Scientist: What surface does this minibinder cover on its target, a gp53-like domain-containing protein from Enterobacterales?

The target sequence is: MGSFKSRLTMNGYMLLPGGLIIQWGRVPLDYSMEHGSYAVPGGSVHKYKGSSLFPIAFPTSLMCITSTSNDVPNTYISSVYPASTREFGWSYQSTQAYNPAGSGSNSFCWVAFGF

The 94-residue starting binder is: SSMSFEELLEMARALAKFARKLSKAFDSESISKAMKIMEEYGRRAARGDLSREELREIIMELLQYLAQAFKEIMASAFSGNGDDDEFEDFFSDH

The predicted pose of the binder on its target:
Amino acid sequence: MGSFKSRLTMNGYMLLPGGLIIQWGRVPLDYSMEHGSYAVPGGSVHKYKGSSLFPIAFPTSLMCITSTSNDVPNTYISSVYPASTREFGWSYQSTQAYNPAGSGSNSFCWVAFGF
Amino acid sequence: SSMSFEELLEMARALAKFARKLSKAFDSESISKAMKIMEEYGRRAARGDLSREELREIIMELLQYLAQAFKEIMASAFSGNGDDDEFEDFFSDH
């Protein structure tokens, strides 16, 4: 019966015993986040950067954060890094340019632990 | 950020509980690796054979494997559209 307090949505969190918190989410990308591109054989790589708020602030510390893409088979690189207990920074690179008519293709997922 | 040894032990216990909960619901190489680390940690703790720094390193390694396992769960919950209902159902109904 005993459930952890949580918000089980796409951008959500779960309180764990001992004050530990796991948080997660998805960052959908758009053109306003693109800050450059570079040529490669066969096309271009598009670069995006920004920051995102955690669903709730960590009271004390962000311990680790990591990311992955939820789109396949695009070539992509995602990176996330700590900024504060309230937000994290990120960057993303993809061979697929932003397409406002498309679905699901330019985004990444992230997971963070802290307390 | 100098956590005491006792605070690190409490965190390790919380991570162990979370790992066991995940292992009941999901079969993952990352969870298996986390469980092996917890077993070795338990033997070393029982012998009194852990420094605070070693316990911190063990916790950070556990976090990496558990974060990877959780990312795999999230990736499996997506259908390409990022449907919130599908993701919630995966955690709530499974």

Colleague: A largely hydrophobic face of strands and their neighboring loops. Binder helix 3 lies across target Trp24, Val111 and Phe113, helix 1 covers target Pro17, Leu20 and Ile22, and helix 4 reaches target Leu8. The structures are computed, and every verdict on binding comes from a prediction about the interface, not a measurement. Each mutant is compared with the template, the best design so far.

Scientist: What does L15H/M60Q do?

Colleague: Computed binding goes down. Binder Leu15 and Met60 rest on target Leu20 and Met63, respectively, and the mutant has no reliable pose. Polar replacements probably suit these greasy partners poorly.

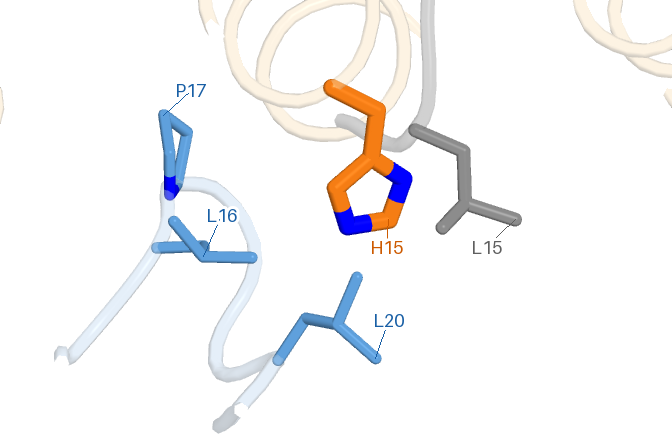
L15H overlaid on the template's pose, with the old side chain gray, the new one orange, and target Leu16, Pro17 and Leu20 blue. Each close-up shows one of several predicted models, with close polar atoms joined by dashes; the discussion ignores those that don't recur across predictions.

Scientist: And M60F/F87N?

Colleague: Predicted affinity is lower. A rigid ring replaces the flexible methionine beside target Met63, and a small amide replaces the ring against target Trp24. The new contacts are uncertain, and either substitution could be responsible.

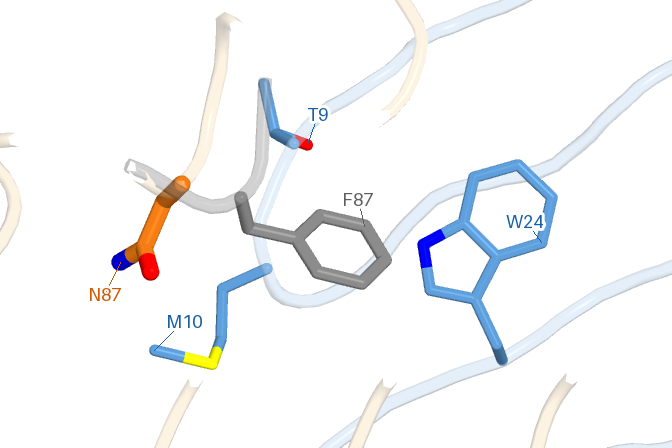
F87N near target Thr9, Met10 and Trp24.

Scientist: How about L63F/M74F/E88M?

Colleague: The calculation disfavors it. Binder Leu63 touches target Met63, Cys64 and Phe113, Met74 touches target Trp24, Gly25 and Cys109, and Glu88 meets target Leu8. Two added rings may crowd helix 3, though no dependable pose confirms that.

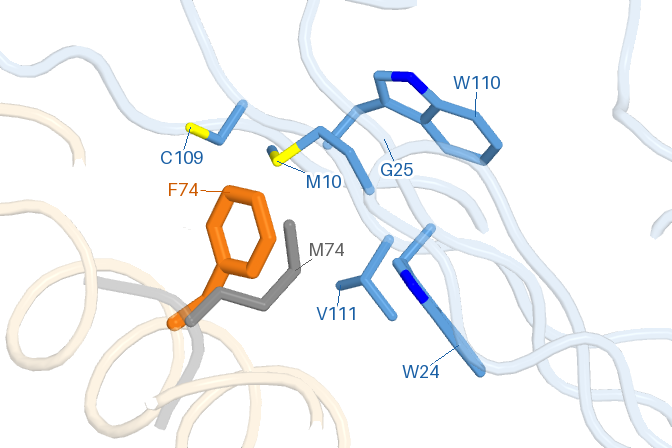
M74F near target Trp24, Gly25 and Cys109.

Scientist: What happens with A67S/S92W?

Colleague: It is expected to be a weaker binder. Binder Ala67 sits against target Phe113, while Ser92 only grazes target Leu8. Burying a hydroxyl or fitting a bulky indole could be costly, but the mutant's placement is unresolved.

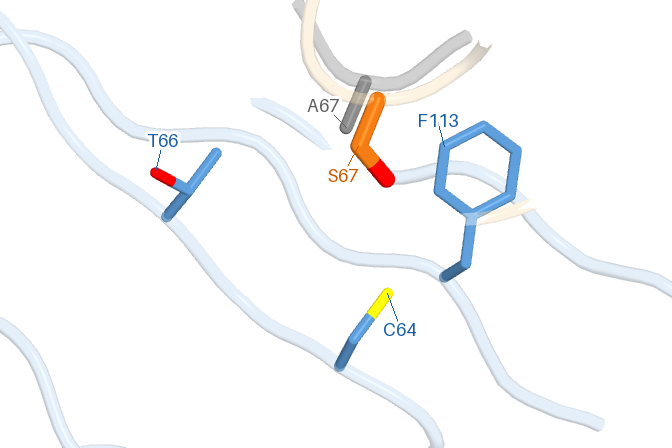
A67S beside target Cys64, Thr66 and Phe113.

Scientist: And A67V/K71N/E88D?

Colleague: Computed binding drops, with no clear pose. Binder Lys71 hydrogen-bonds to target Thr66 and the Ser67 backbone, which asparagine may be too short to reach. Valine also adds bulk by target Phe113, and aspartate shortens the side chain by target Leu8, so the cause stays open.

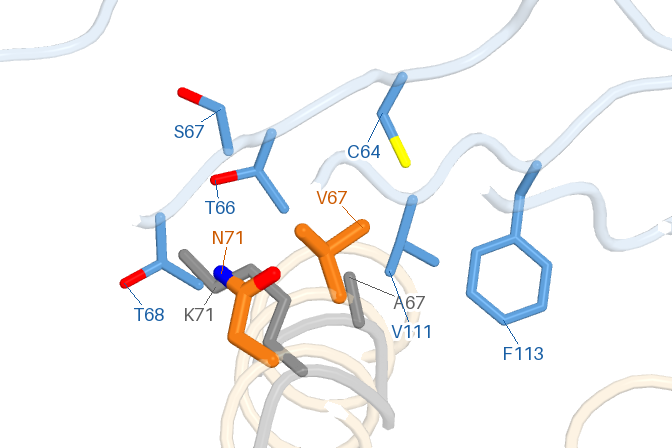
K71N and A67V overlaid on the template's pose, near target Thr66, Ser67 and Phe113.

Scientist: What about G80N/E88A?

Colleague: Predicted affinity is about the same, so the template stays. Binder loop position 80 has no steady contact either way, and Ala88 touches target Leu8 as glutamate does, suggesting that the charge is dispensable. Binder Asp84 gains a contact with target Thr9.

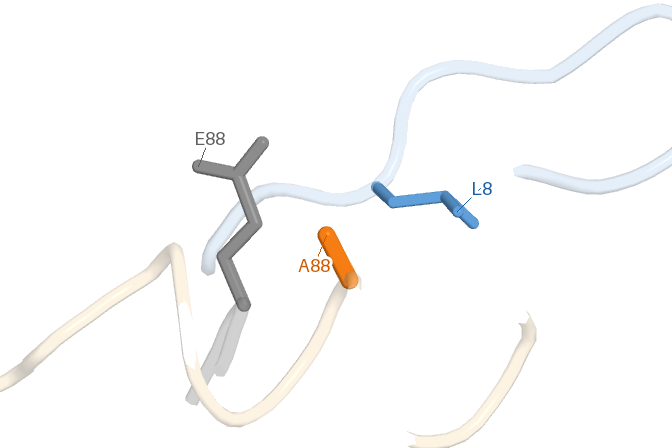
E88A beside target Leu8.

Scientist: How does A14V/F18D fare?

Colleague: It is disfavored by the calculation and cannot be placed reliably. In helix 1, Ala14 meets target Pro17, and Phe18 covers target Leu16 and Ile22. Trading that ring for a carboxylate probably hurts, although the larger valine may contribute.

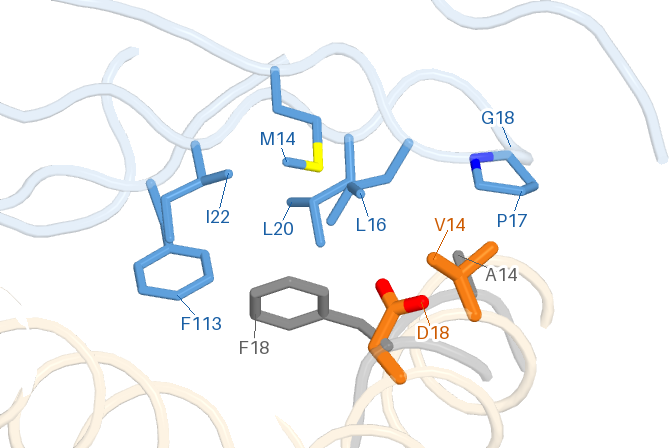
F18D and A14V near target Leu16, Pro17 and Ile22.

Scientist: And E10Y/G80S?

Colleague: Predicted affinity is lower. Binder Glu10 lies against target loop residue Gly18, while binder Gly80 has no lasting partner. Tyrosine might fit poorly against that loop, but with no trustworthy pose, the contacts explain little.

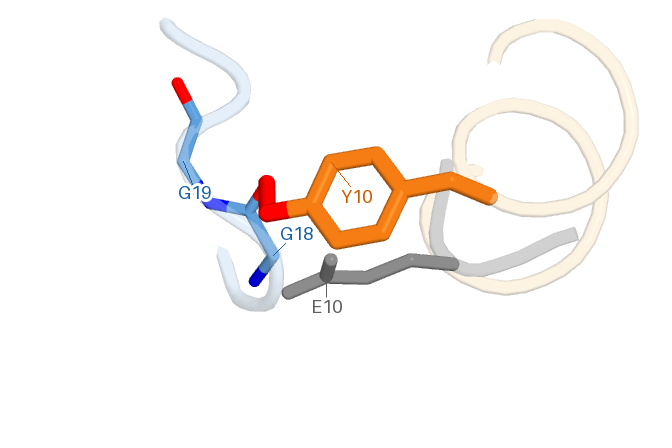
E10Y beside target Gly18 and Gly19.

Scientist: What comes of K17V/M74V/F87Y?

Colleague: A weaker binder is expected, its pose uncertain. Binder Lys17 has no steady contact, whereas Met74 and Phe87 both touch target Trp24. Valine has less reach than methionine, and two beta-branched residues may strain their helices. The tyrosine's effect cannot be separated from theirs.

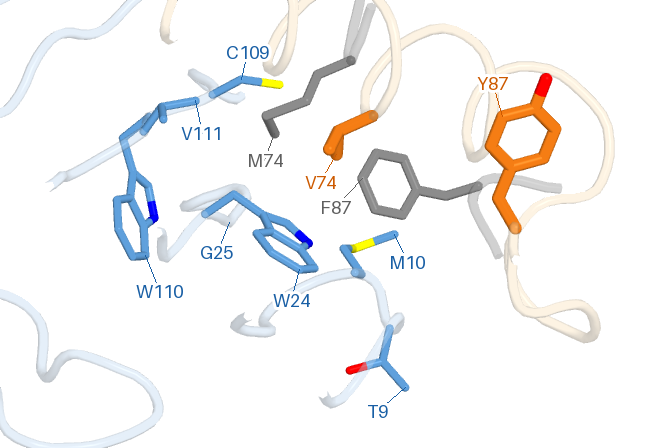
M74V and F87Y near target Met10, Trp24 and Cys109.

Scientist: And A67E/M74I/G80S?

Colleague: Computed binding goes down, and no convincing pose emerges. Glutamate brings a charge to where alanine meets target Phe113, and isoleucine branches near the backbone beside target Trp24. Either seems a likelier cause than the loop substitution.

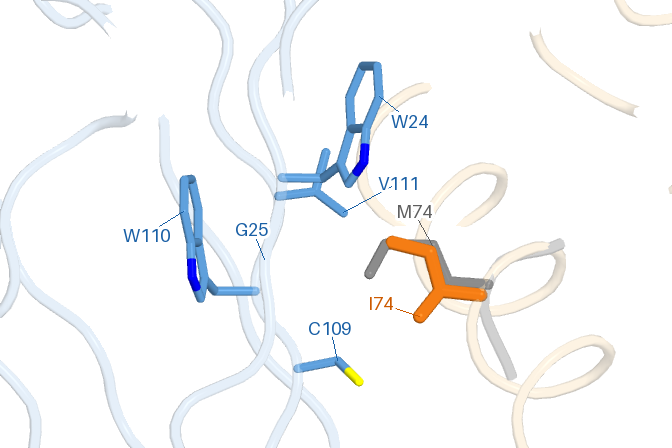
M74I overlaid on the template's pose, near target Trp24, Gly25 and Cys109.

Scientist: What does F18M/K21R do?

Colleague: The calculation disfavors it. Binder Lys21 has no regular target partner, so suspicion falls on losing the ring over target Leu16 and Ile22. Methionine is hydrophobic but may lack the needed shape, though its contacts are unresolved.

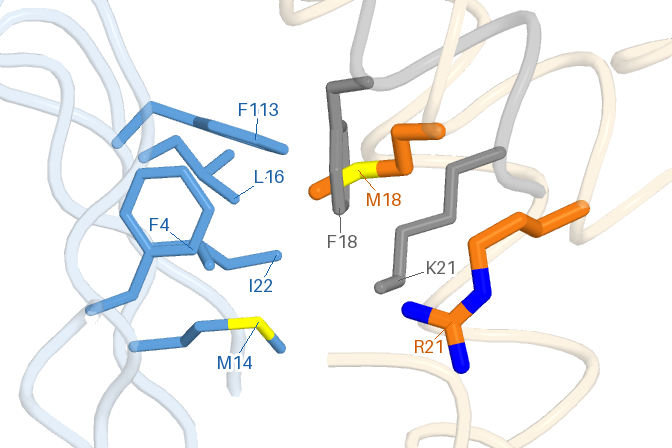
F18M and K21R near target Leu16, Ile22 and Phe113.

Scientist: And M74D alone?

Colleague: Predicted affinity is lower, leaving the starting design as the template. Methionine lies against target Trp24, Gly25 and Cys109, where aspartate would probably have to shed water without a compensating charge. The mutant has no credible pose.

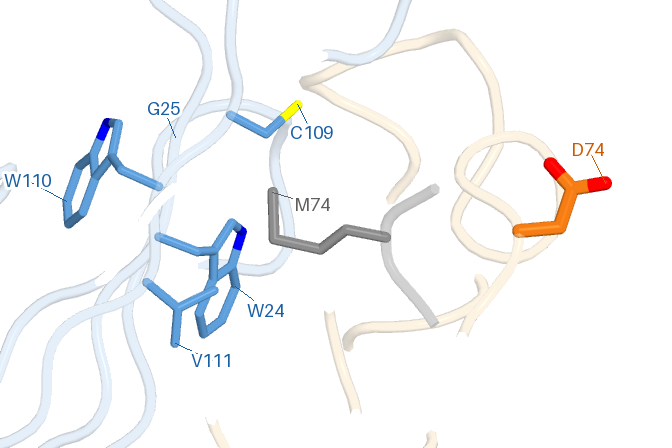
M74D overlaid on the template's pose, near target Trp24, Gly25 and Cys109.

Scientist: How about M74L/A75Q/D89K?

Colleague: Computed binding goes up, and this becomes the template. Binder Leu74 touches target Trp24 and Val111, keeping the site hydrophobic. Where Ala75 has no steady contact, Gln75 hydrogen-bonds to target Thr68 and the Ser69 backbone. Binder position 89 stays unengaged, and Asp84 picks up target Thr9. Leucine's fit and the new hydrogen bonds are plausible reasons, but neither is isolated.

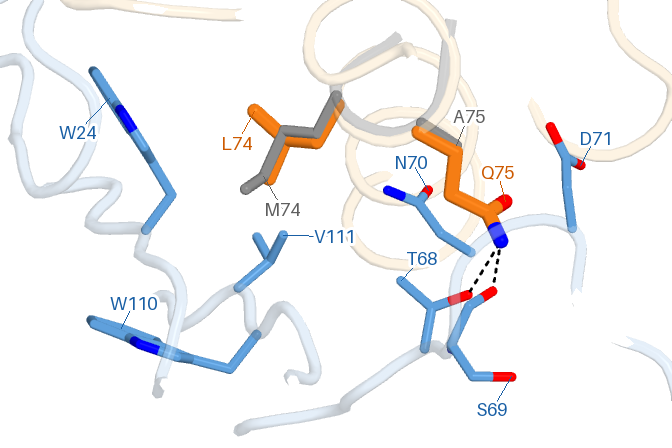
M74L and A75Q with target Trp24, Thr68, Ser69 and Val111.

Scientist: What happens with K71A?

Colleague: It is expected to be a stronger binder and is carried forward. Alanine gives up lysine's hydrogen bonds to target Thr66 and Ser67, touching only Thr68. Binder Ala67 gains target Val111 as Leu74 loses it, and binder Met11 and Phe78 lose target Phe115 and Cys109, respectively. These contacts alone do not explain the gain. Perhaps a long, charged side chain costs more to accommodate here than its hydrogen bonds repay.

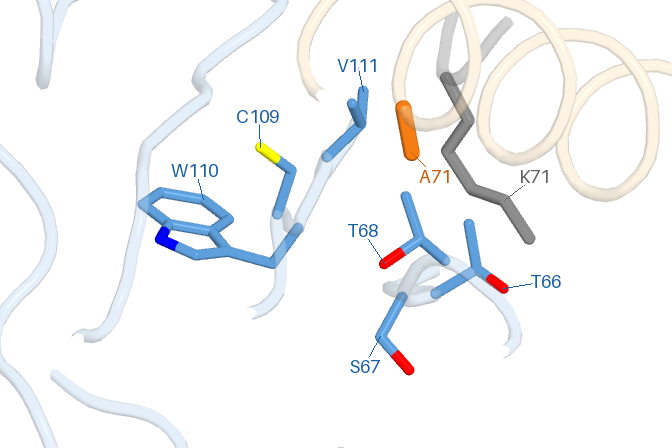
K71A beside target Thr66, Ser67, Thr68 and Val111.

Scientist: And F78V?

Colleague: Computed binding is essentially unchanged, and the template keeps phenylalanine. Both side chains reach target Met10 and Arg26 from helix 3, so the full ring seems unnecessary.

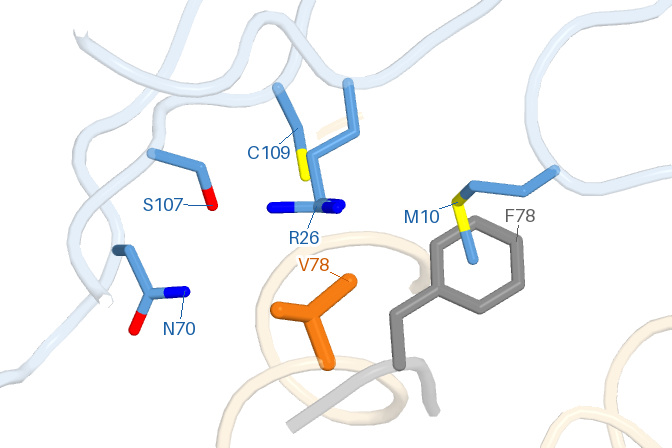
F78V beside target Met10 and Arg26.

Scientist: What about F70D/F91L?

Colleague: Predicted affinity is far lower, with no reliable pose. Binder Phe70 covers target Ile22, Trp24 and Val111, while Phe91 covers target Leu8, Met14 and Trp24. A charge at the hydrophobic center is the likelier problem, but the smaller leucine may add to it.

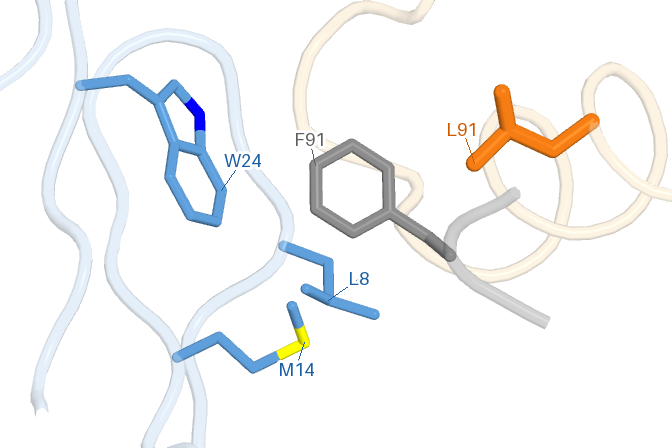
F91L overlaid on the template's pose, near target Leu8, Met14 and Trp24.

Scientist: How does L63A/F87L fare?

Colleague: The calculation favors it, making it the template. Binder Ala63 keeps target Phe113 but releases Met63 and Cys64, and binder position 87 has no steady contact before or after. Binder Gln64 now reaches target Cys64, Leu15 reaches target Phe113 and Met11 regains target Phe115, while Phe18 loses target Leu16. A smaller residue may let its neighbors settle in, though F87L could also matter.

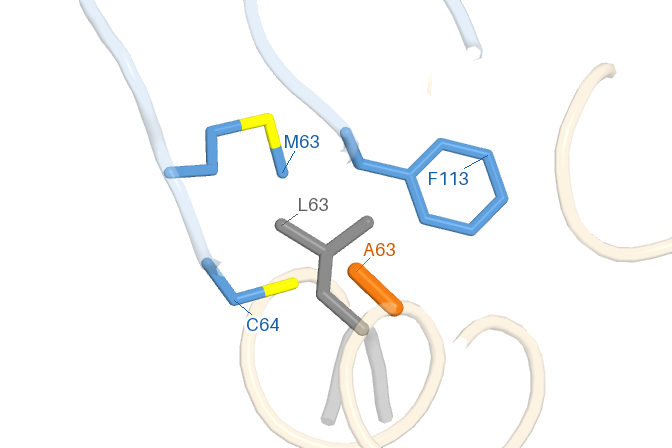
L63A beside target Met63, Cys64 and Phe113.

Scientist: And A71F/L74M?

Colleague: It is expected to be a much weaker binder. Binder Ala71 touches target Val111 in this template, and phenylalanine adds Thr68 and Cys109. Binder Met74 keeps target Trp24 but lacks leucine's contact with Cys109. Despite gains elsewhere, binder Gln68 loses its hydrogen bond to target Thr66, and Gln64 and Gln75 lose target Cys64 and Thr68. The ring may wedge helix 3 out of position, although methionine's share is unknown.

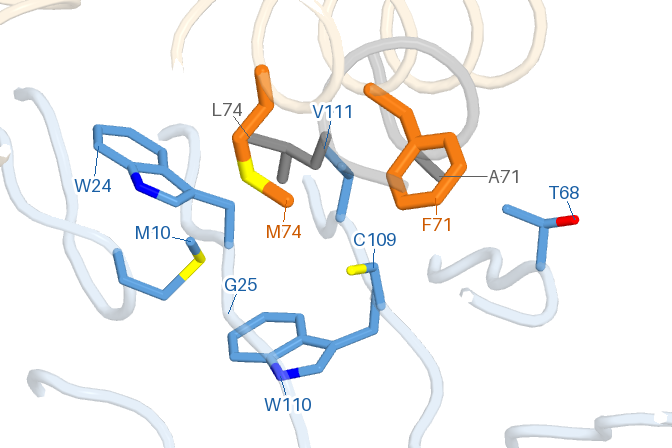
A71F and L74M with target Trp24, Thr68, Cys109 and Val111.

Scientist: What does S79N do?

Colleague: Predicted affinity holds about level, so it is not kept. Binder Ser79 has no steady partner, and asparagine merely brushes target Asn70, consistent with a peripheral position on helix 3.

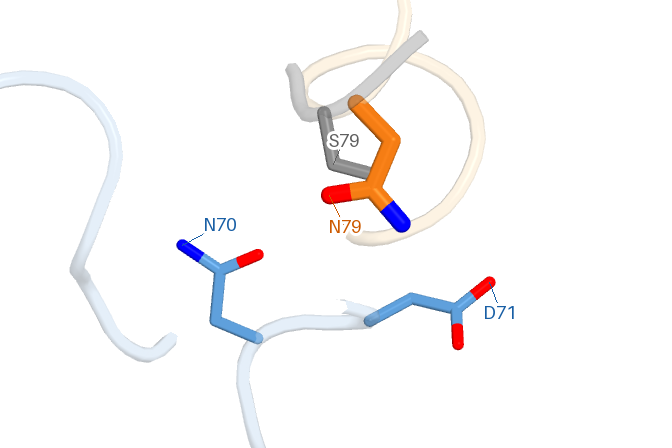
S79N near target Asn70 and Asp71.

Scientist: Which design is best overall?

Colleague: The one carrying L63A/K71A/M74L/A75Q/F87L/D89K, with a confidently modelled interface and far higher predicted affinity than the start.

Its sequence is: SSMSFEELLEMARALAKFARKLSKAFDSESISKAMKIMEEYGRRAARGDLSREELREIIMELAQYLAQAFAEILQSAFSGNGDDDELEKFFSDH

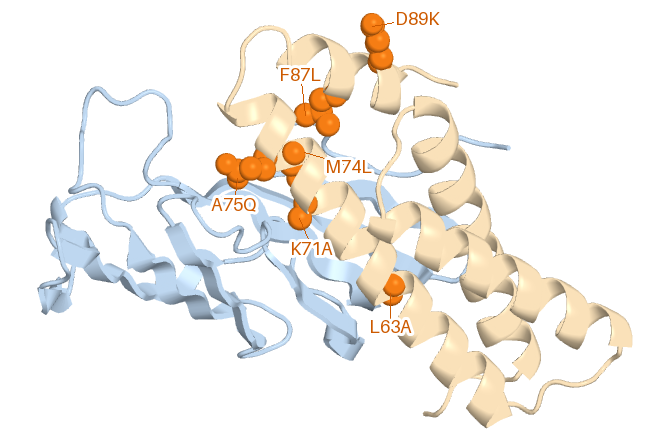
The final complex, with the target pale blue, the binder pale orange and side chains that differ from the start as orange spheres.

Scientist: So what does this target want from a binder?

Colleague: The predictions favor a hydrophobic center, with binder Phe70, Leu74 and Phe91 around target Trp24, and binder Met11, Leu15 and Phe18 covering target Leu20, Ile22, Phe113 and Phe115. They favor alanines at binder positions 63, 67 and 71, where helix 3 passes target Val111 and Phe113. Alongside, glutamines supply hydrogen bonds: in the final model, binder Gln68 bonds to target Thr66, and Gln75 to the backbone of target Cys109. Binder positions 78, 79, 80 and 88 tolerate some change.

The calculation argues against aspartate at binder position 74. Less directly, since those substitutions come in combinations, it also disfavors acidic residues at 18, 67 and 70, beta-branching at 74, and aromatic bulk at 63 and 71.